How can a small protein grip a surface that mixes positive charges, aromatic rings and exposed backbone? Charges need partners, rings need cover, and polar groups that give up water need hydrogen bonds in return. That is the problem at this site on a TetR family transcriptional regulator from Actinomycetes. Every structure and outcome here comes from a prediction model, and none has been tested experimentally.

Target: MALTRSDVVDAAIRILDEYGLGDLTMRRLAASLGVQPGALYWHVANKQALLGAVADRILEHLDDDMPTGDWDLRFNELAHRLRAALLAHRDGAEVVAAAHSLRTGQGGTLALLSQVLADAGFTPAEAELAALAVLHYVLGHTADEQGHAQSETLARTAGTPAAGDTASPAGLATPGTATPGTPEGAAGGPQTSDSPLAGETARFGFGLSVFVDGLRARLT

Starting minibinder, 67 residues: DESILDILDKAINGDYDYEEFYEALDEFLESDDVSDETRDAVDDIYDEDYFNKDALENLYDLLEAEA

Folding the sequences together gives this model.
């Protein structure tokens, strides 16, 4: 059986998505592929290189079919795409932040953001600094967002009794299942902006707009 | 062929092929006399930067003390 680098990265992503970054160890990865851990190092030099390869895979489509138009439209689009790519994978923001901090992987995201700003007229140095600042914002916001979502998942699971023989919805959905509180009609549309998960897009967008407004002011 | 201590010493000094190093480490772990503490130290090497001398030296010191 010929193990390939792509096989290693694919398996690493499956472990990441199923168990999270903390459980992505070289020994678990090797076991999932039916090899000893040493066999992995023919394909990736170390775990940091593996995380870089995973990060590259998570971010590989950021610039697909980029819109034309003014720099701020393109910059906003890239930042939102970056957030979405990170959210598509469990602990995705943490993996990409680790790869960025360790200088592993291709680092193409920073180059994409910098290029949009350079095209707008920022000097290369300013474009790089601004791109880095937004990258840090996106990584930090998204990591917090993922941690919050995971915390809510644990709370939901812990609140459901595990007695698999309960005859009713659980042993207790909630005492308030008989009180609808908010009918579907009252909740139409805006309830997504009020929930923590739905509101995270709005919070992200606000912070991003502060960055873009500040960048626009510097072009004058 | 080479003892695990000899291999670790070479790795610490940058004088060993890292793919061959990991193969040797895999073989070492198959032996019957590896303590749980030694297994934990090896796991750290698998998950750390291979050229992190602190992790290599920690395993070296553990094995030397167990000899």
């Amino acid at each position: 059986m010929a193990l390939t680098r792509s096989d290693v990265v694919d398996a690493a992503i499956r472990i990441l998505d199923e168990y999270g970054l903390g459980d992505l160890t070289m020994r678990r990865l090797a076991a999932s592929l039916g090899v000893q851990p040493g066999a992995l190092y023919w394909h990736v030099a170390n775990k940091q290189a593996l995380l870089g390869a995973v990060a590259d895979r998570i971010l590989e489509h950021l610039d697909d079919d980029m819109p034309t138009g003014d720099w701020d439209l393109r910059f906003n689009e890239l930042a939102h795409r970056l957030r979405a790519a990170l959210l598509a994978h469990r602990d995705g923001a943490e993996v990409v932040a680790a790869a960025h901090s360790l200088r592993t992987g291709q680092g193409g995201t920073l180059a994409l953001l910098s290029q949009v700003l350079a095209d707008a007229g920022f000097t290369p140095a300013e474009a790089e600094l601004a791109a880095l600042a937004v990258l840090h914002y996106v990584l930090g916001h998204t990591a917090d967002e993922q941690g919050h979502a995971q915390s809510e998942t644990l709370a939901r699971t812990a609140g459901t009794p595990a007695a698999g023989d309960t005859a009713s919805p659980a042993g207790l959905a909630t005492p308030g299942t008989a009180t609808p509180g908010t009918p579907e009609g009252a909740a139409g549309g805006p309830q997504t902006s009020d929930s923590p998960l739905a509101g995270e897009t709005a919070r992200f967008g606000f912070g991003l707009s502060v960055f873009v407004d500040g960048l626009r002011a510097r072009l004058t | 062929d080479e003892s695990i201590l000899d291999i670790l010493d070479k790795a610490i000094n940058g004088d060993y092929d890292y793919e061959e190093f990991y193969e040797a480490l895999d073989e070492f772990l198959e032996s019957d006399d590896v303590s749980d503490e030694t297994r934990d130290a090896v796991d750290d090497i698998y998950d750390e930067d291979y050229f992190n001398k602190d992790a290599l030296e920690n395993l070296y010191d553990l094995l030397e003390a167990e000899a």

All edits are to the binder. Each candidate is made from, and compared with, the reference, meaning the best design so far. The first reference is the starting design, which the model cannot place reliably, so its contacts are unknown.

What does D to Q at position 49, in a loop, do? Prediction: The candidate is less likely to bind, by the model. It gains a neutral amide but no dependable placement.

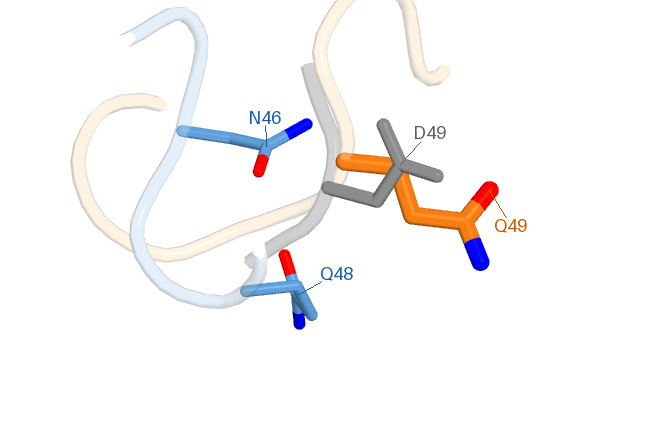
D to Q at position 49 near target N46 and Q48, with the old side chain gray, the new one orange and target residues blue. The close-ups each come from a single predicted structure, whose polar contacts are dashed; the discussion ignores those that don't recur across predictions.

What about lengthening two acids, D to E at position 43 in helix 3 and D to E at position 49? Prediction: Predicted binding is reduced. The charges reach farther, but the docking stays uncertain.

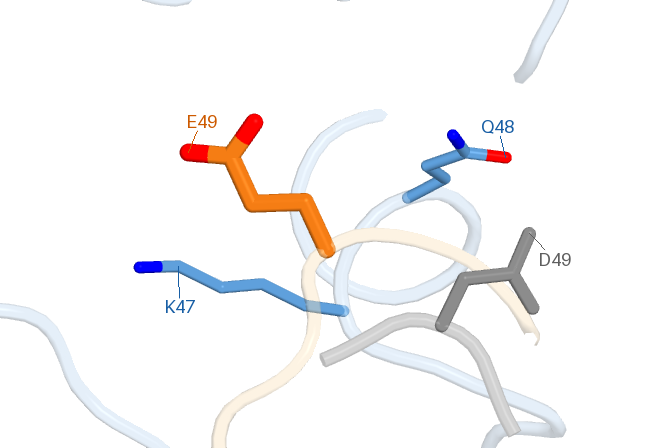
D to E at position 49 near target K47 and Q48, with the old binder overlaid on the new pose.

How does Y to F at position 46 in helix 3 fare alongside E to D at loop position 48? Prediction: Predicted affinity is lower. One edit removes a hydroxyl and the other shortens an acid, and no trustworthy interface emerges.

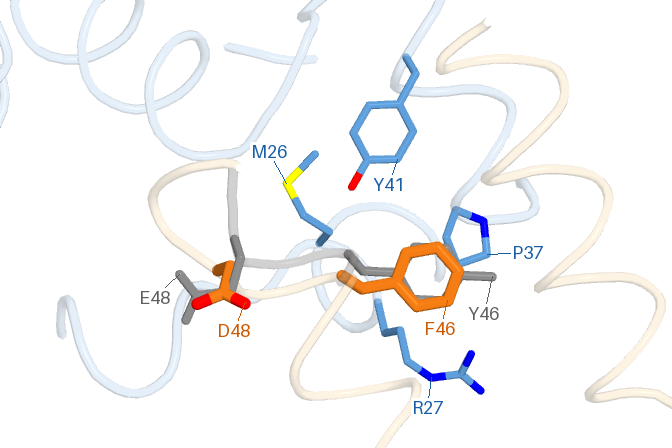
Y to F at position 46 and E to D at 48, with target M26, R27, P37 and Y41.

What if E to D at position 48 comes with D to L at position 26 in helix 2? Prediction: The model rates binding as less likely. The added hydrophobic surface finds no reliable partner.

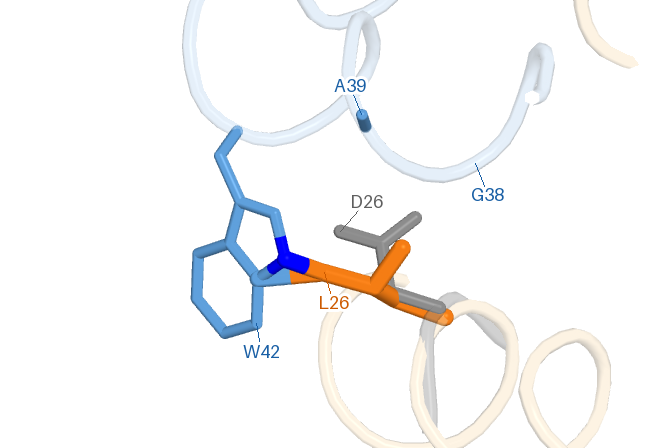
D to L at position 26 near target G38, A39 and W42, with the old binder overlaid on the new pose.

What follows from reversing two loop charges, E to R at position 48 and D to R at position 49? Prediction: Predicted binding declines, and the binder still has no settled position.

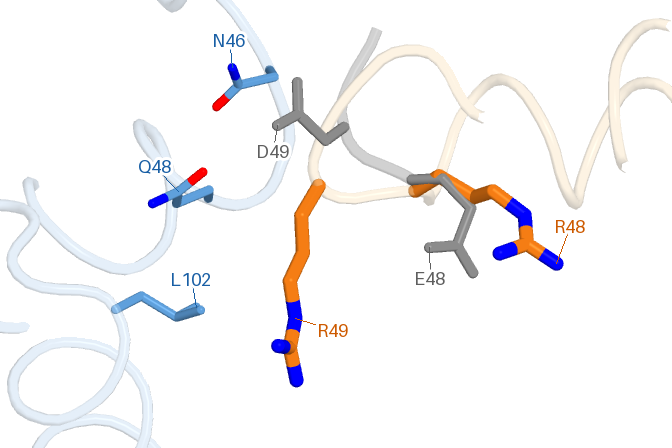
E to R at position 48 and D to R at 49, with target N46, Q48 and L102.

How do D to E at position 26 and D to N at position 47, in helix 3, compare? Prediction: This pair lowers predicted affinity. With the placement unresolved, contacts offer no explanation.

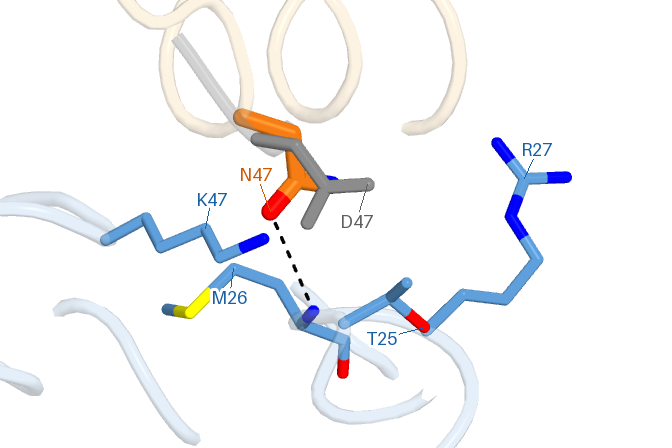
D to N at position 47, with target T25, M26, R27 and K47.

What happens with Y to M at position 22 and E to L at position 23, both in helix 2? Prediction: Binding is less likely, by the model. Replacing a ring and an acid with aliphatic chains leaves the docking in doubt, and the starting design remains the reference.

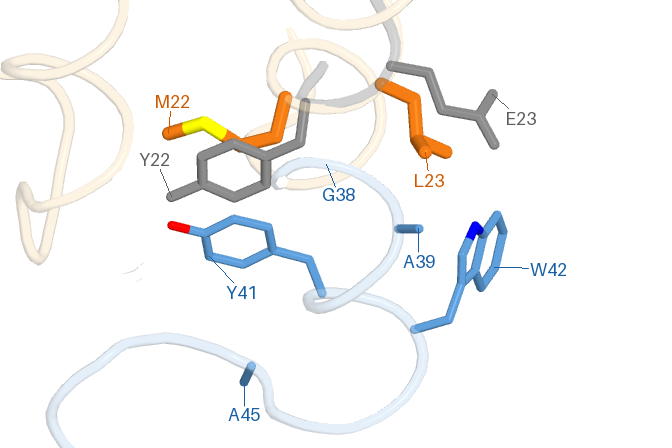
Y to M at position 22 and E to L at 23, with target G38, A39, Y41, W42 and A45.

What about E to N at position 30 in helix 2, with R to D at position 39 in helix 3? Prediction: Predicted binding is improved, and both edits enter the reference. The binder now has a credible placement, with D39 forming a salt bridge to target R27 and N30 grazing target Q36. Turning likely repulsion between arginines into attraction is a plausible cause, though neither edit is tested alone.

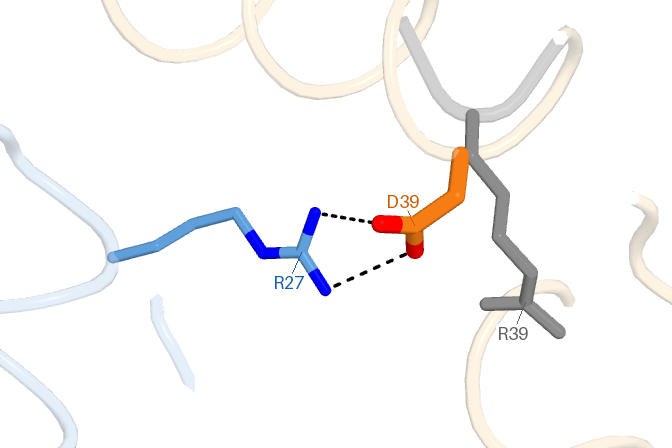
R to D at position 39, with target R27.

What does Y to K at position 18 in helix 2 do, where the tyrosine only brushes target Y41 and A45? Prediction: Predicted affinity is higher, so this becomes the reference. K18 lies against target Y41 and hydrogen bonds to the backbone of target A45, a job that seems to suit its flexible stalk and charged tip. Elsewhere, binder D47 gains a salt bridge to target K47, and binder D49 a hydrogen bond to target N46.

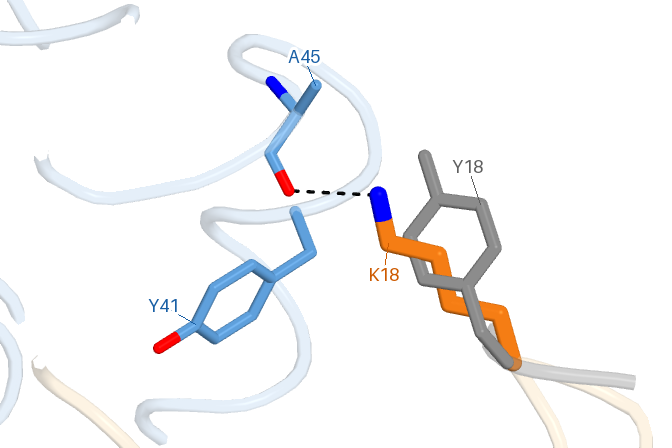
Y to K at position 18, with target Y41 and A45.

How about K to V at position 18 with D to Y at position 47? K18 has the contacts just described, while D47 rests against target T25 and K47, pairs with that lysine's charge and hydrogen bonds to the target's M26 backbone. Prediction: Predicted binding is sharply reduced, and the placement becomes unreliable. Valine has no polar tip and tyrosine no negative charge, so either edit could be responsible. The reference stands.

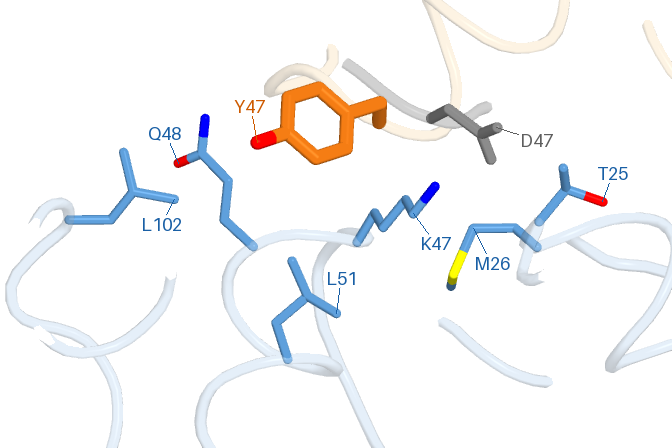
D to Y at position 47, with target T25, M26, K47 and Q48.

What is the effect of D to L at position 49, where the aspartate hydrogen bonds to target N46? Prediction: The candidate is far less likely to bind, by the model, and is dropped. It has no dependable docking. Leucine's side chain cannot make that bond, which may be part of the reason.

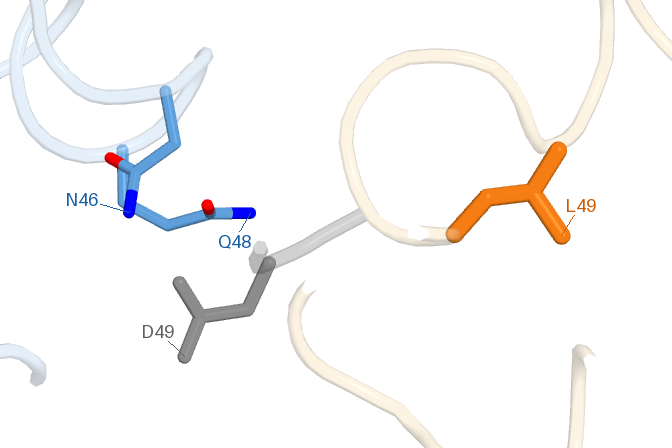
D to L at position 49, overlaid on the earlier design's pose, with target N46 and Q48.

What comes of E to L at position 19 in helix 2, with D to S at position 43? E19 lies against target W42, and D43 rests on target R27 and forms a salt bridge with it. Prediction: Predicted affinity is much higher, and both edits are kept. L19 covers target Y41 and W42, while S43 hydrogen bonds to target R27. Leucine probably suits those rings better than an acid does, but the credit cannot be divided. The gain comes even though K18 leaves target Y41 and D49 loses its bond to target N46.

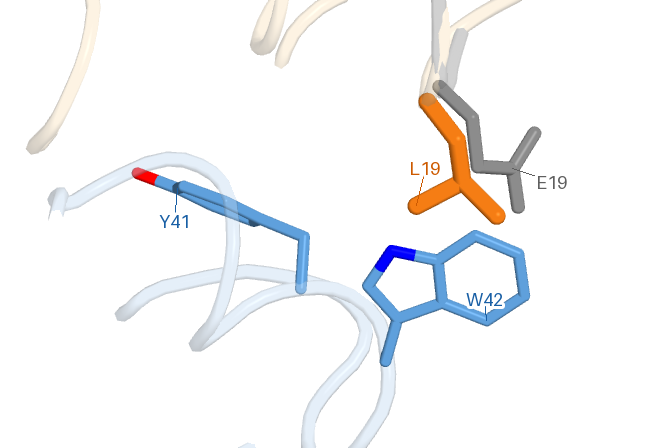
E to L at position 19, with target Y41 and W42.

What about D to E at position 26 with Y to M at position 46? D26 sits against target Q36 and hydrogen bonds to the target's G38 backbone. Y46 nestles among target R27, P37 and Y41, making a backbone hydrogen bond with the last. Prediction: Predicted binding falls steeply, and neither edit is kept. The model can no longer place the binder reliably. The longer acid may overshoot its partner, or methionine may fill the ring's space poorly.

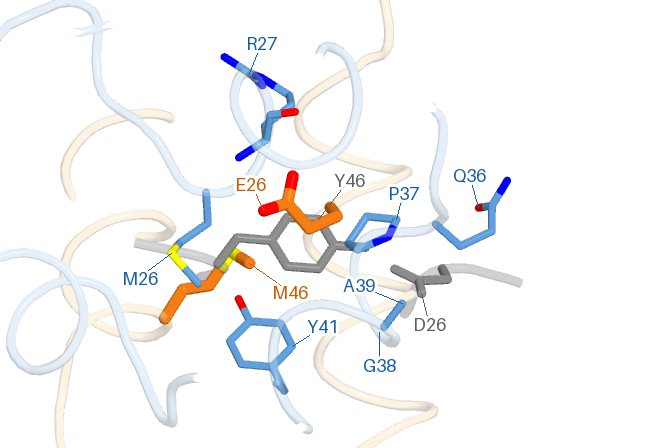
Y to M at position 46 and D to E at 26, with target R27, Q36, P37, G38 and Y41.

How does D to L at position 49 fare now that the aspartate only skims target N46 and Q48? Prediction: Predicted affinity is much lower, with no secure placement, so D49 stays. Such faint contacts do not explain the loss. Aspartate may instead help shape the binder's loop.

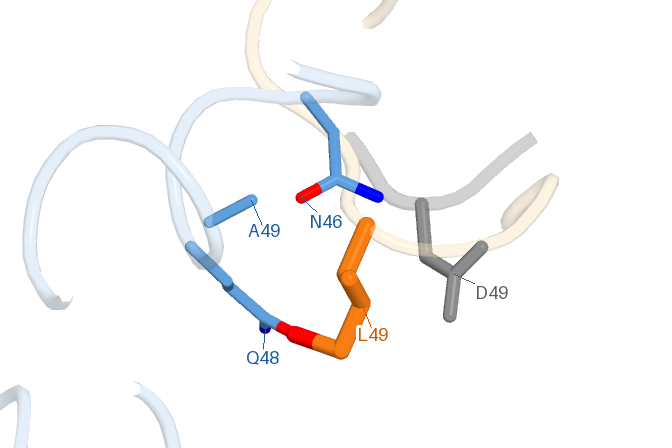
D to L at position 49, with target N46, Q48 and A49.

What do E to M at loop position 2 and L to M at position 29 in helix 2 do? E2 has no lasting target contact, and L29 leans on target R27. Prediction: The candidate is more likely to bind, by the model, and becomes the reference. M2 also makes no lasting contact, and M29 merely grazes target R27, so the contacts leave this gain unexplained.

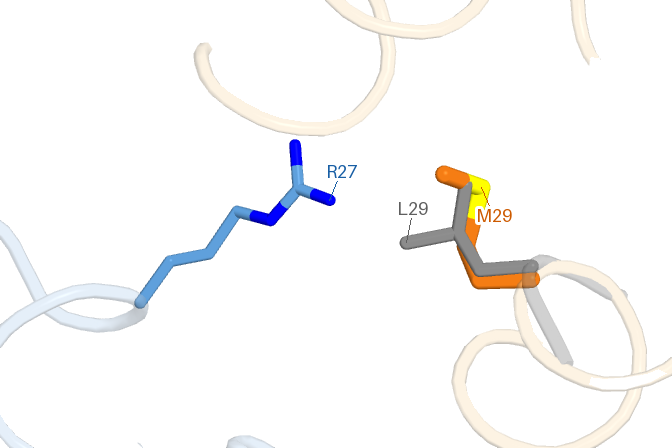
L to M at position 29, with target R27.

What does D to L at position 49 do in this reference, where D49 still just skirts target N46 and Q48? Prediction: Again predicted binding is greatly reduced, the docking turns uncertain and the edit is discarded. The repetition suggests that aspartate has a role beyond direct contact.

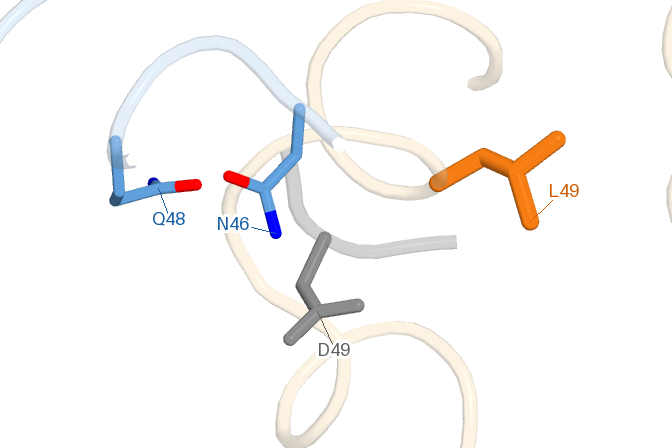
D to L at position 49, overlaid on the earlier design's pose, with target N46 and Q48.

What happens with S to W at position 43 and D to Q at position 47? S43 hydrogen bonds to target R27, and D47 retains its contacts with target T25, M26 and K47. Prediction: By the model, binding is far less likely, and the reference holds. No reliable placement survives. Tryptophan may crowd the target's arginine and glutamine cannot form the salt bridge, but their effects are not separated.

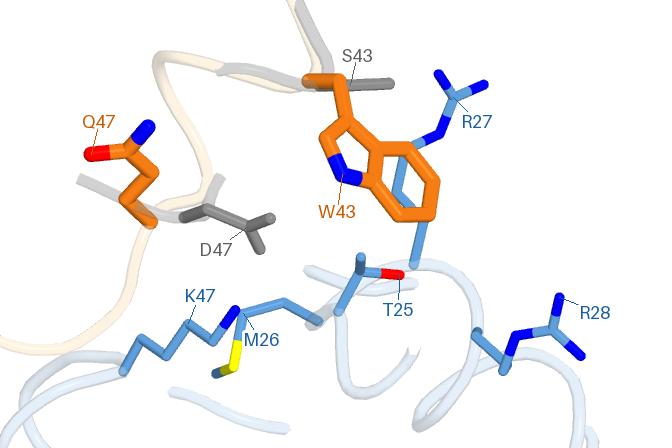
S to W at position 43 and D to Q at 47, overlaid on the earlier design's pose, with target T25, M26, R27, R28 and K47.

The best design overall carries M2, K18, L19, M29, N30, D39 and S43. Its modelled interface is confident, and its predicted binding is far better than the starting design's.

Final sequence: DMSILDILDKAINGDYDKLEFYEALDEFMNSDDVSDETDDAVSDIYDEDYFNKDALENLYDLLEAEA

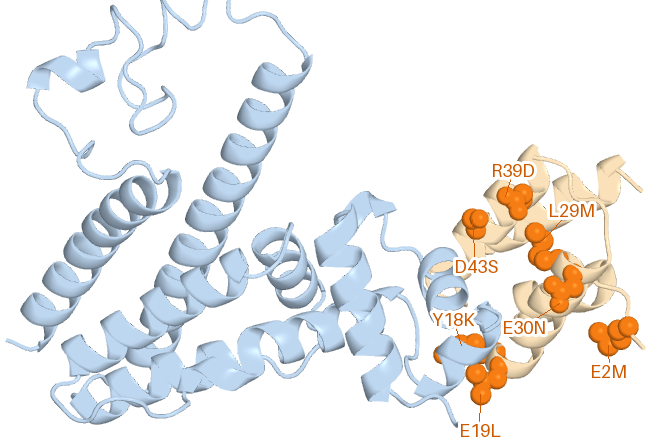
The final complex, with the target pale blue, the binder pale orange and side chains that differ from the start as orange spheres.

For this target, the predictions favor an interface built from binder helices 2 and 3. On helix 2, they favor hydrophobic cover, with L19 over target Y41 and W42 and Y22 against target Y41. Polar side chains flank that patch: K18 reaches the target's A45 backbone, D26 the target's G38 backbone, and N30 now hydrogen bonds to target Q36.

On helix 3, they favor acids facing the target's positive charges, D39 for target R27 and D47 for target K47. A small polar S43 also engages target R27, and the ring of Y46 fits among target R27, P37 and Y41.

The clearest edit to avoid is leucine at loop position 49, where no tested replacement improves on aspartate. Paired edits also caution, less decisively, against bulk at 43, removing the charge at 47, and replacing K18, Y22, D26 or Y46.